Side-chain preferences of a nanobody against a krait phospholipase A2

The target is basic phospholipase A2 6 from Bungarus fasciatus: NLYQFKNMIECAGTRTWLAYVKYGCYCGPGGTGTPLDELDRCCQTHDHCYDNAKKFGNCIPYLKTYVYTCNKPDITCTGAKGSCGRNVCDCDRAAAICFAAAPYNLANFGIDKEKHCQ

The starting nanobody, numbered sequentially like the target, is: EVQLVESGGGVVQPGGSLRLSCAASGFTFSEALLYWYRQAAGIERELIASIESGGIADYVDSVKGRFTISRDNSENTMYLQMNSLRAEDTGLYYCTAFQVILSPGEMIRFEYWGQGTLVTVSS

The predicted pose of the binder on its target:
Amino acid sequence: NLYQFKNMIECAGTRTWLAYVKYGCYCGPGGTGTPLDELDRCCQTHDHCYDNAKKFGNCIPYLKTYVYTCNKPDITCTGAKGSCGRNVCDCDRAAAICFAAAPYNLANFGIDKEKHCQ
Amino acid sequence: EVQLVESGGGVVQPGGSLRLSCAASGFTFSEALLYWYRQAAGIERELIASIESGGIADYVDSVKGRFTISRDNSENTMYLQMNSLRAEDTGLYYCTAFQVILSPGEMIRFEYWGQGTLVTVSS
Repeated sequence: NLYQFKNMIECAGTRTWLAYVKYGCYCGPGGTGTPLDELDRCCQTHDHCYDNAKKFGNCIPYLKTYVYTCNKPDITCTGAKGSCGRNVCDCDRAAAICFAAAPYNLANFGIDKEKHCQ
Repeated sequence: EVQLVESGGGVVQPGGSLRLSCAASGFTFSEALLYWYRQAAGIERELIASIESGGIADYVDSVKGRFTISRDNSENTMYLQMNSLRAEDTGLYYCTAFQVILSPGEMIRFEYWGQGTLVTVSS
């Protein structure tokens, strides 16, 4: 769920999760256009990962509580392979790791999507 | 009611310094992402600096090395120390706070703005 994803972001990296909820074209709600940088591509990939998870059953990634552990910075997903929970956990884990490795460009925080996300 | 009140703006010569303050109330200051925007006449607002609850700060290239953002969570106040001021730093400086509340399946984002404090760099 969203609370677990927040904690994964802060497990894998050093920045507050708030840094990633309003960044570029894909980090946060919505997503169109060409990703602006590596971090924005992390978010695009995560969005697609969630779209795939939703295809099976009544899987709602924001709501689904899954099972994971954090041994900072390491994240381990432990749910059954192929389950909604495991699929969402794997999406969130991959994104948290991706965010931690990507350069952060403050100029891309809170951008005008109508101008920059074509 | 949320309030962000900037102060410390004024007229200064090139090369001078100013310290801006932003006094905040009405939200959980210690958990918010805080940042400064500036706006010159006829130009879009520009995000110039941010600071997280844990103290990690980021800057755009145009102010790096000259400006320092800081926060005092016990006083609910954010600061911007501006050194080596240039004519292009002239503008209206806004304090901003960003906050998110999580509920099941939902993320509610809040962004709060001050009214601005004017900085003029001229000889």

All structures and binding effects described here are computed predictions, not measurements.

Round 1 makes the binder swaps D58→F and V100→S. D58 forms a salt bridge with target R15 and lies against target L106, while V100 rests on target W17 and L18. The variant shows a large predicted loss of affinity, and the starting design remains the parent. No reliable complex emerges, perhaps because a charge pair and a nonpolar contact vanish together.

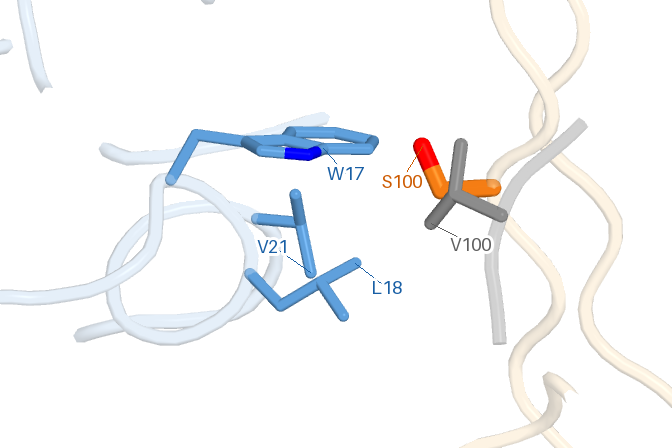
V100→S beside target W17, L18 and V21, with the old side chain gray, the new one orange and target residues blue. These views use one predicted model apiece and draw its polar contacts as dashes; only those that persist from model to model count as bonds in the text.

Round 2 tries E52→D and L102→I. E52 pairs with target R15 and hydrogen-bonds to the target's T16 backbone; L102 meets target L2, Y3 and W17. Predicted affinity stands slightly above the parent's, and both swaps are carried forward. D52 keeps the backbone bond without the salt bridge, I102 adds target K6, and binder D58 gains target Y104. The extra packing may offset the lost charge pair.

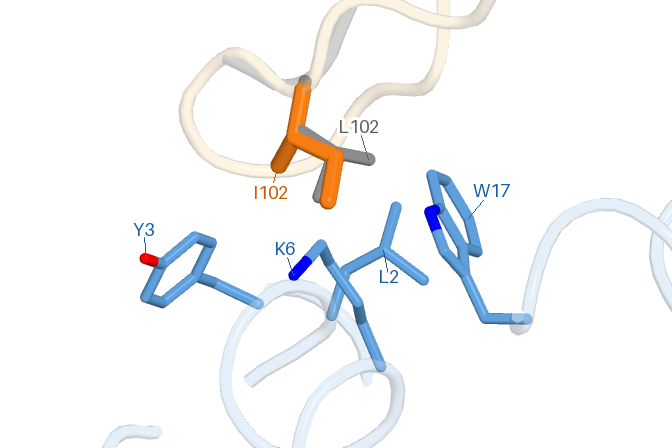
L102→I among target L2, Y3, K6 and W17.

Round 3 combines L33→S, S50→F and G105→L. L33 contacts target L18 and F109, S50 meets target L106, and G105 grazes target Y62 and L63. Should these swaps be made, recognition is expected to deteriorate sharply. The binder cannot be placed with confidence; lost nonpolar surface at 33 and crowding at 50 are both plausible causes.

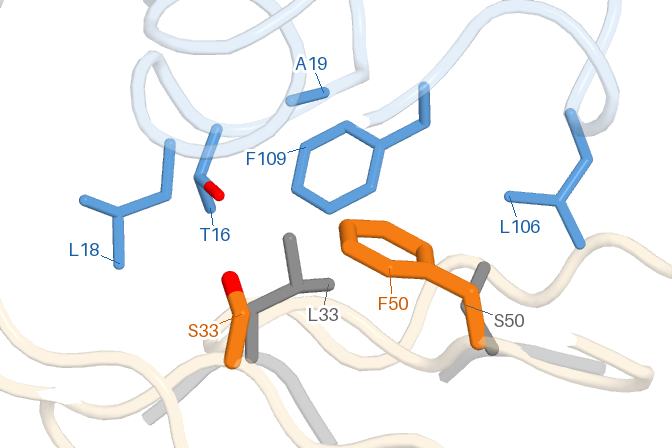
L33→S and S50→F near target L18, L106 and F109.

Round 4 introduces E31→D, L33→V and F98→K. E31 brushes target L18, L33 and F98 share target L18 and F109, and F98 also covers target V21 and K22. With these applied, binding is predicted to be greatly reduced. D31 makes no lasting contact, V33 retains only target L18, and K98 hardly engages. The smaller side chain and the new charge probably leave this hydrophobic patch poorly covered.

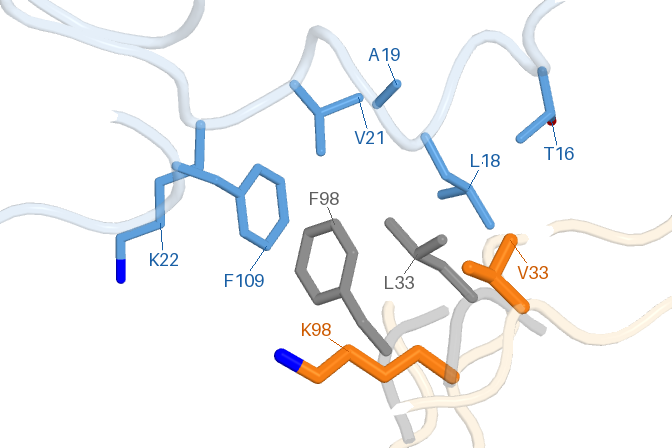
F98→K and L33→V near target L18, V21, K22 and F109.

Round 5 brings A32→M, I56→Q and V100→F. A32 skims target L18, I56 lies on target T14 and R15, and V100 on target W17 and L18. Modelled binding is impaired. M32 has no stable partner, Q56 keeps only target R15, and F100 only target W17. Binder F98 and I102 also shed contacts, suggesting that the added ring displaces CDR3.

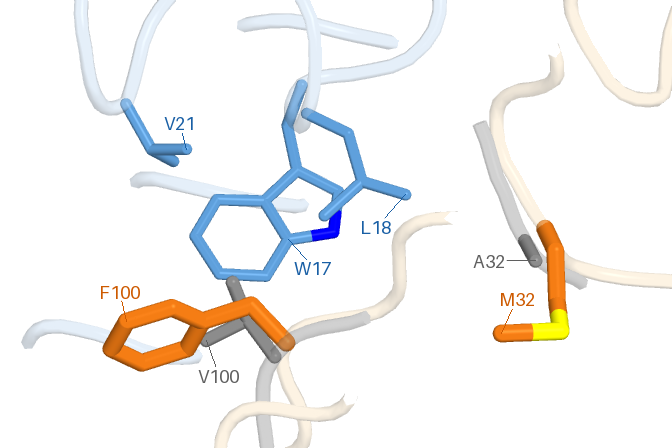
V100→F and A32→M beside target W17, L18 and V21.

Round 6 makes D52→L, D58→Q and P104→I. D52 bonds to the target's T16 backbone, D58 pairs with target R15, and P104 just reaches target L63. The predicted result is a large loss of affinity. No dependable binding arrangement appears, possibly because leucine cannot supply the side-chain hydrogen bond, nor glutamine the charge.

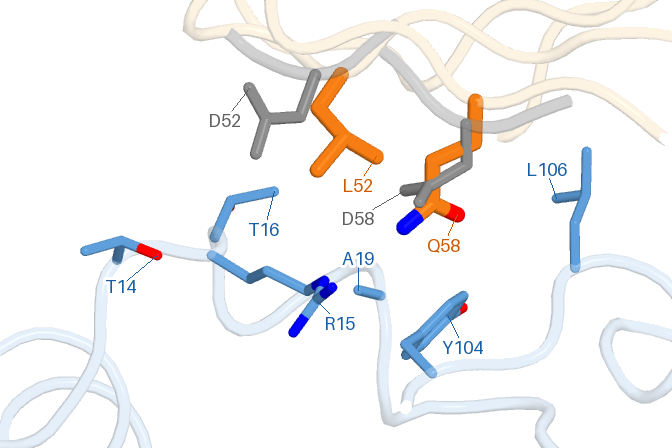
D58→Q and D52→L near target R15, T16, Y104 and L106.

Round 7 pairs E31→M with M107→I. E31 grazes target L18, whereas M107 nestles against target L2, W17 and V21. Computed affinity falls below the parent's. M31 stays peripheral, I107 misses target V21, and binder I102 loses target L2. Branched isoleucine seems to lack methionine's flexible reach.

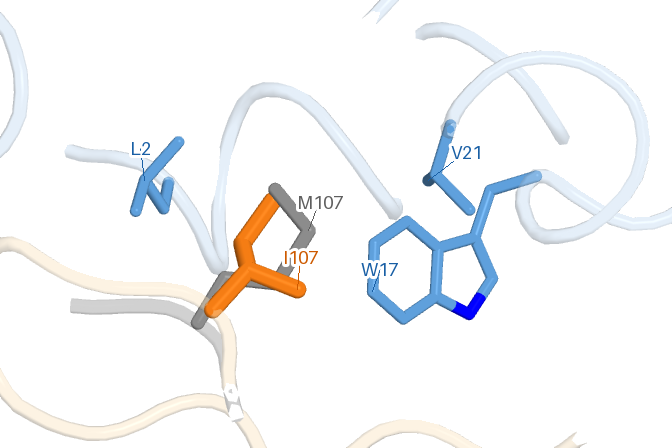
M107→I against target L2, W17 and V21.

Round 8 tests I102→L and R109→L. I102 touches target L2, Y3, K6 and W17, and R109 rests on target P29. With these swaps, recognition is predicted to deteriorate. L102 gains a backbone hydrogen bond to target Y3 but loses target K6, while L109 meets target K22 and P29. This fits a preference for isoleucine at 102, although neither swap is isolated.

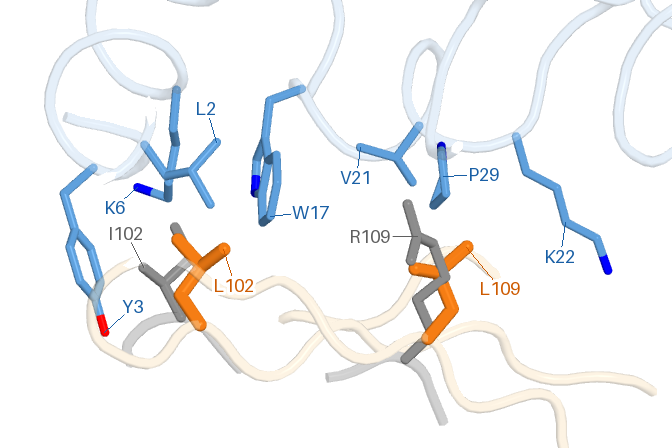
I102→L and R109→L with target Y3, K6, K22 and P29.

Round 9 applies V100→A and R109→I, replacing residues that contact target W17 and L18, and target P29, respectively. Predicted binding is roughly maintained, and the parent is kept. A100 still meets target W17, while I109 only brushes target V21. The contacts given up therefore appear dispensable.

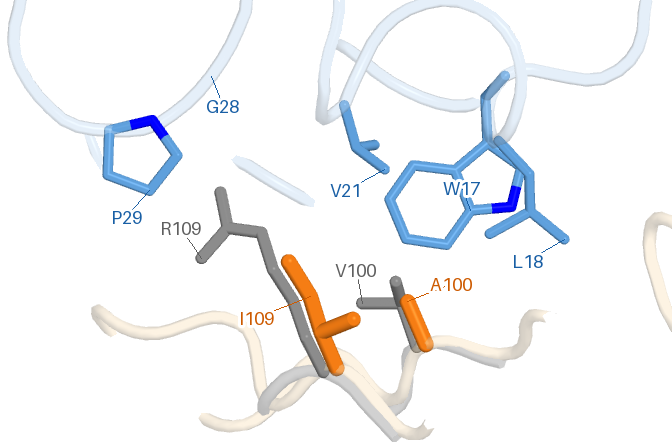
V100→A and R109→I near target W17, L18, V21 and P29.

Round 10 joins M107→A with R109→L. M107 spans target L2, W17 and V21, and R109 touches target P29. Binding is impaired in the prediction. A107 scarcely reaches target L2, L109 shifts to target K22, and binder E44 loses its salt bridge with target K115. Alanine probably leaves the nonpolar surface underfilled.

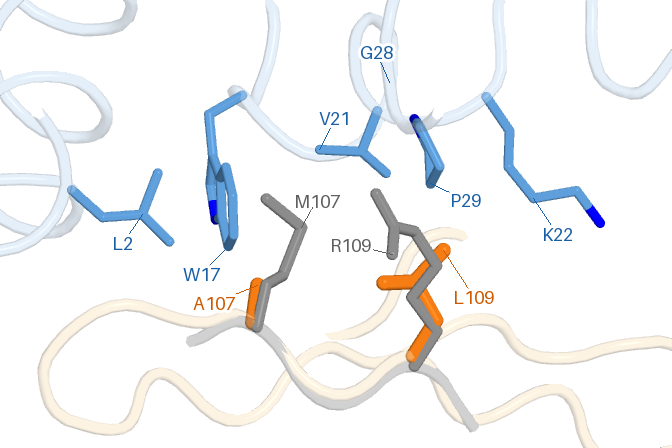
M107→A and R109→L near target L2, W17, V21, K22 and P29.

Round 11 makes I56→R, F98→P and R109→Y. I56 lies along target T14 and R15, F98 covers target L18, V21, K22 and F109, and R109 meets target P29. The variant loses predicted affinity. R56 hydrogen-bonds to target T14 but sits near the positive target R15, P98 disengages, and Y109 settles on target V21 and K22. Repulsion and a proline-constrained backbone may outweigh the new contacts.

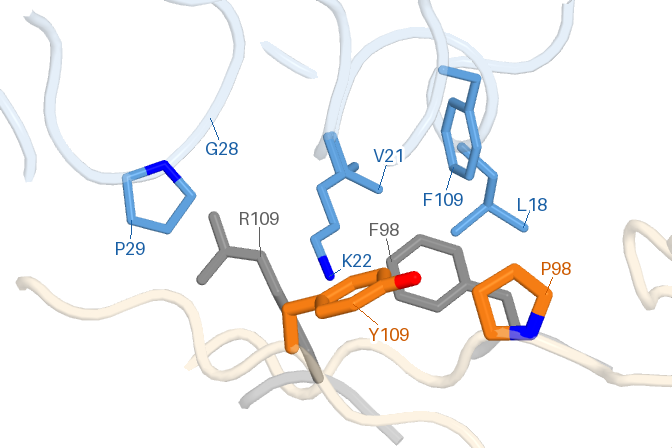
R109→Y and F98→P with target L18, V21, K22, P29 and F109.

Round 12 introduces S50→I, I102→A and G105→H. S50 touches target L106, I102 spans target L2, Y3, K6 and W17, and G105 skims target Y62 and L63. Modelled affinity stands far below the parent's. I50 adds target F109, but A102 holds only target Y3 and H105 remains marginal. Lost packing at 102 likely matters, and I50 may crowd binder D58, which parts from target Y104 and L106.

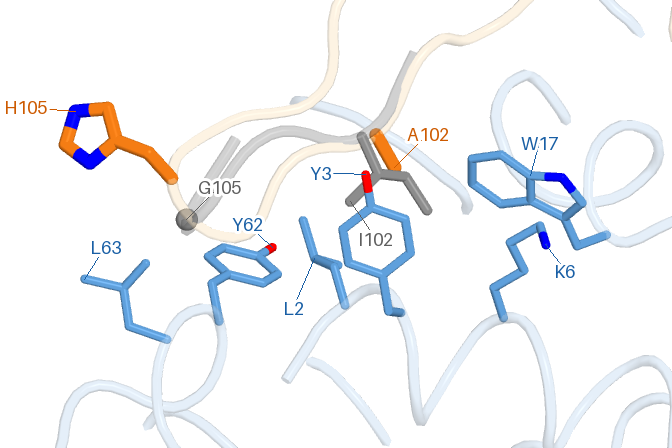
I102→A and G105→H near target L2, Y3, K6, W17 and L63.

Round 13 tries Y35→W, I56→W and M107→F. Y35 contacts target F109, I56 target T14 and R15, and M107 target L2, W17 and V21. Should all three be made, recognition is expected to deteriorate greatly. W35 keeps its partner and F107 adds target P29, but W56 loses target T14, and binder D52 its backbone bond. The bulkier rings may keep neighbouring residues from seating.

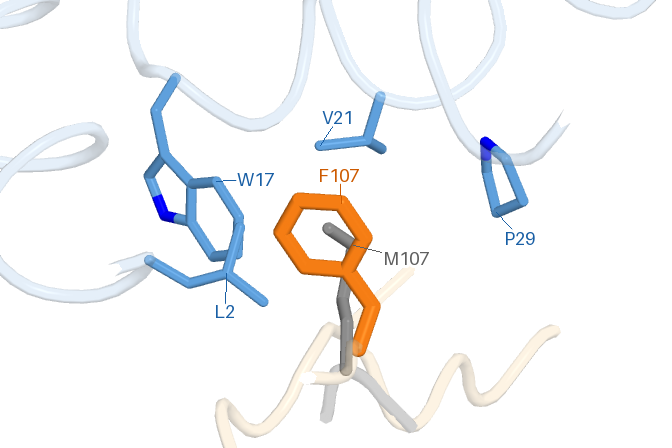
M107→F beside target L2, W17, V21 and P29.

Round 14 combines G54→N, F98→L and P104→F. G54 has no lasting contact, F98 covers target L18, V21, K22 and F109, and P104 grazes target L63. With these applied, predicted binding is enhanced, and the variant becomes the parent. N54 hydrogen-bonds to the target's T14 backbone, while L98 and F104 touch their predecessors' partners only lightly. The new bond is a plausible cause, though its share cannot be separated.

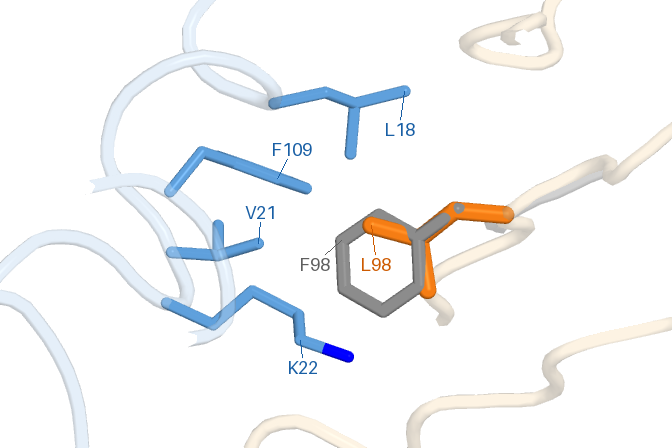
F98→L beside target L18, V21, K22 and F109.

Round 15 makes N54→L and M107→Y. N54 bonds to target T14, and M107 lies on target L2, W17 and V21. Computed binding is impaired. L54 rests on target T16 and Y107 adds target Y62, but binder I56 leaves target T14 and R15. The added packing apparently fails to repay the loosening of CDR2.

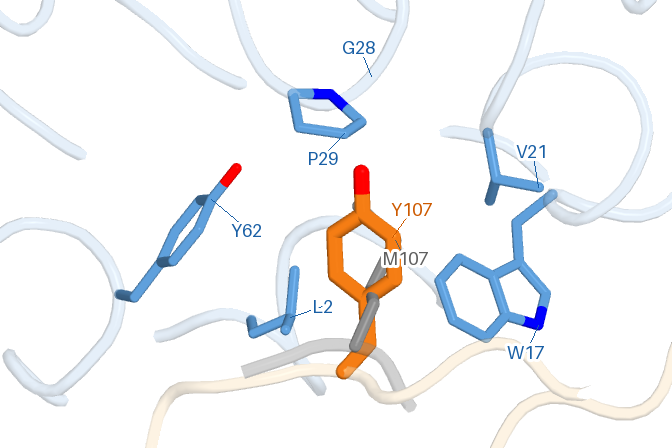
M107→Y among target L2, W17, V21 and Y62.

Round 16 tests D58→Y, V100→D and F104→A. D58 engages target R15, Y104 and L106, V100 meets target W17 and L18, and F104 brushes target L63. The variant suffers a large predicted loss of affinity. Its placement is uncertain, but removing a salt bridge and putting a carboxylate beside nonpolar residues could both be costly.

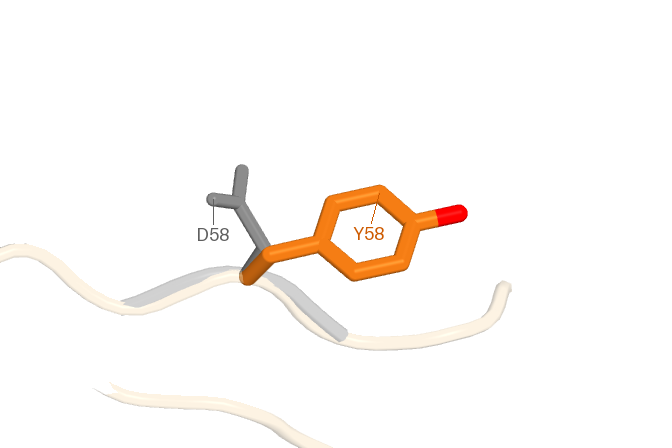
D58→Y, with the old binder laid onto the new pose and no target residue close enough to draw.

Round 17 brings S50→A, E106→L and M107→F. S50 touches target L106, E106 grazes target L2, and M107 contacts target L2, W17 and V21. Predicted affinity stands below the parent's. Binder positions 50 and 106 keep their contacts, but F107 misses target L2, and binder R109 loses a hydrogen bond to the target's V21 backbone. A rigid ring may fit here less well than methionine.

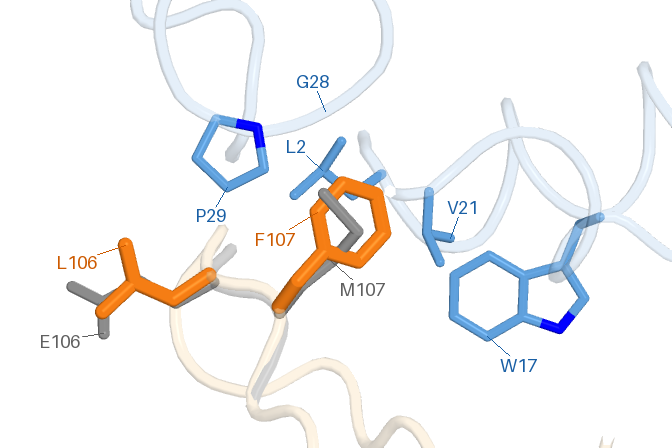
M107→F and E106→L near target L2, W17 and V21.

Round 18 applies V100→A, S103→P and E106→R. V100 rests on target W17 and L18, S103 has no consistent partner, and E106 skims target L2. With these swaps, recognition is predicted to improve, and all three are kept. A100 retains target W17, P103 and R106 add no contacts, and binder R109 now lies against target V21. The contacts explain little of the gain; proline may stiffen CDR3 in a favourable shape.

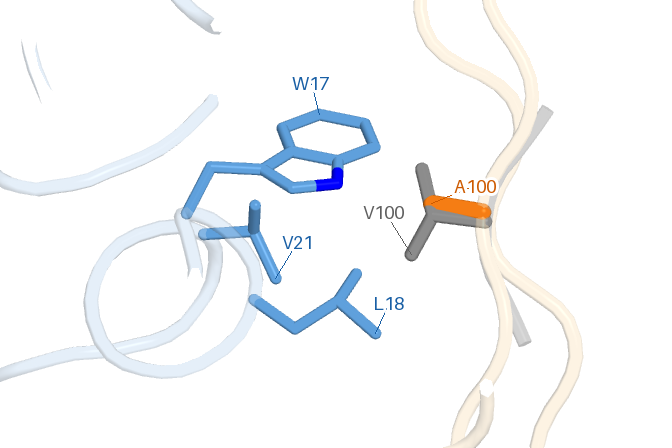
V100→A beside target W17, L18 and V21.

The best design carries the swaps of rounds 2, 14 and 18, has a confidently modelled interface, and is predicted to bind far better than the start: EVQLVESGGGVVQPGGSLRLSCAASGFTFSEALLYWYRQAAGIERELIASIDSNGIADYVDSVKGRFTISRDNSENTMYLQMNSLRAEDTGLYYCTALQAIIPFGRMIRFEYWGQGTLVTVSS

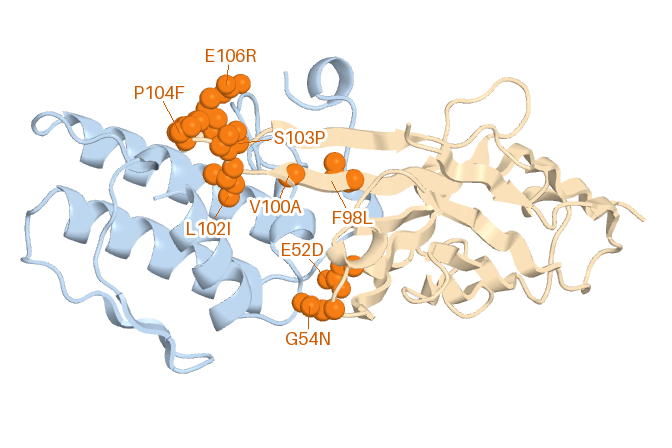
The final complex, with the target pale blue, the binder pale orange and side chains that differ from the start as orange spheres.

The predictions favor a binder that meets the target's T14–T16 loop with polar CDR2 side chains: D58 for the salt bridge, and D52 and N54 for backbone hydrogen bonds, with I56 packed alongside. On the target's nonpolar surfaces they favor medium-sized hydrophobic residues, namely L33 on target L18 and F109, I102 on the target's N-terminal helix and W17, and flexible M107 on target W17 and V21. Binder Y35 and L47 also cover target F109, while binder E44 and E111 pair with target K115 and K22.

Because swaps always come in groups, single-position lessons remain inferences. Every variant lacking D58 fails to give a reliable complex, and every one replacing L33, S50, I56 or M107 has weaker predicted binding. Position 100 appears to suit alanine or valine over polar or bulky residues, and position 98 leucine or phenylalanine over lysine or proline. The predictions also discourage bulk at 50 and a positive charge beside target R15.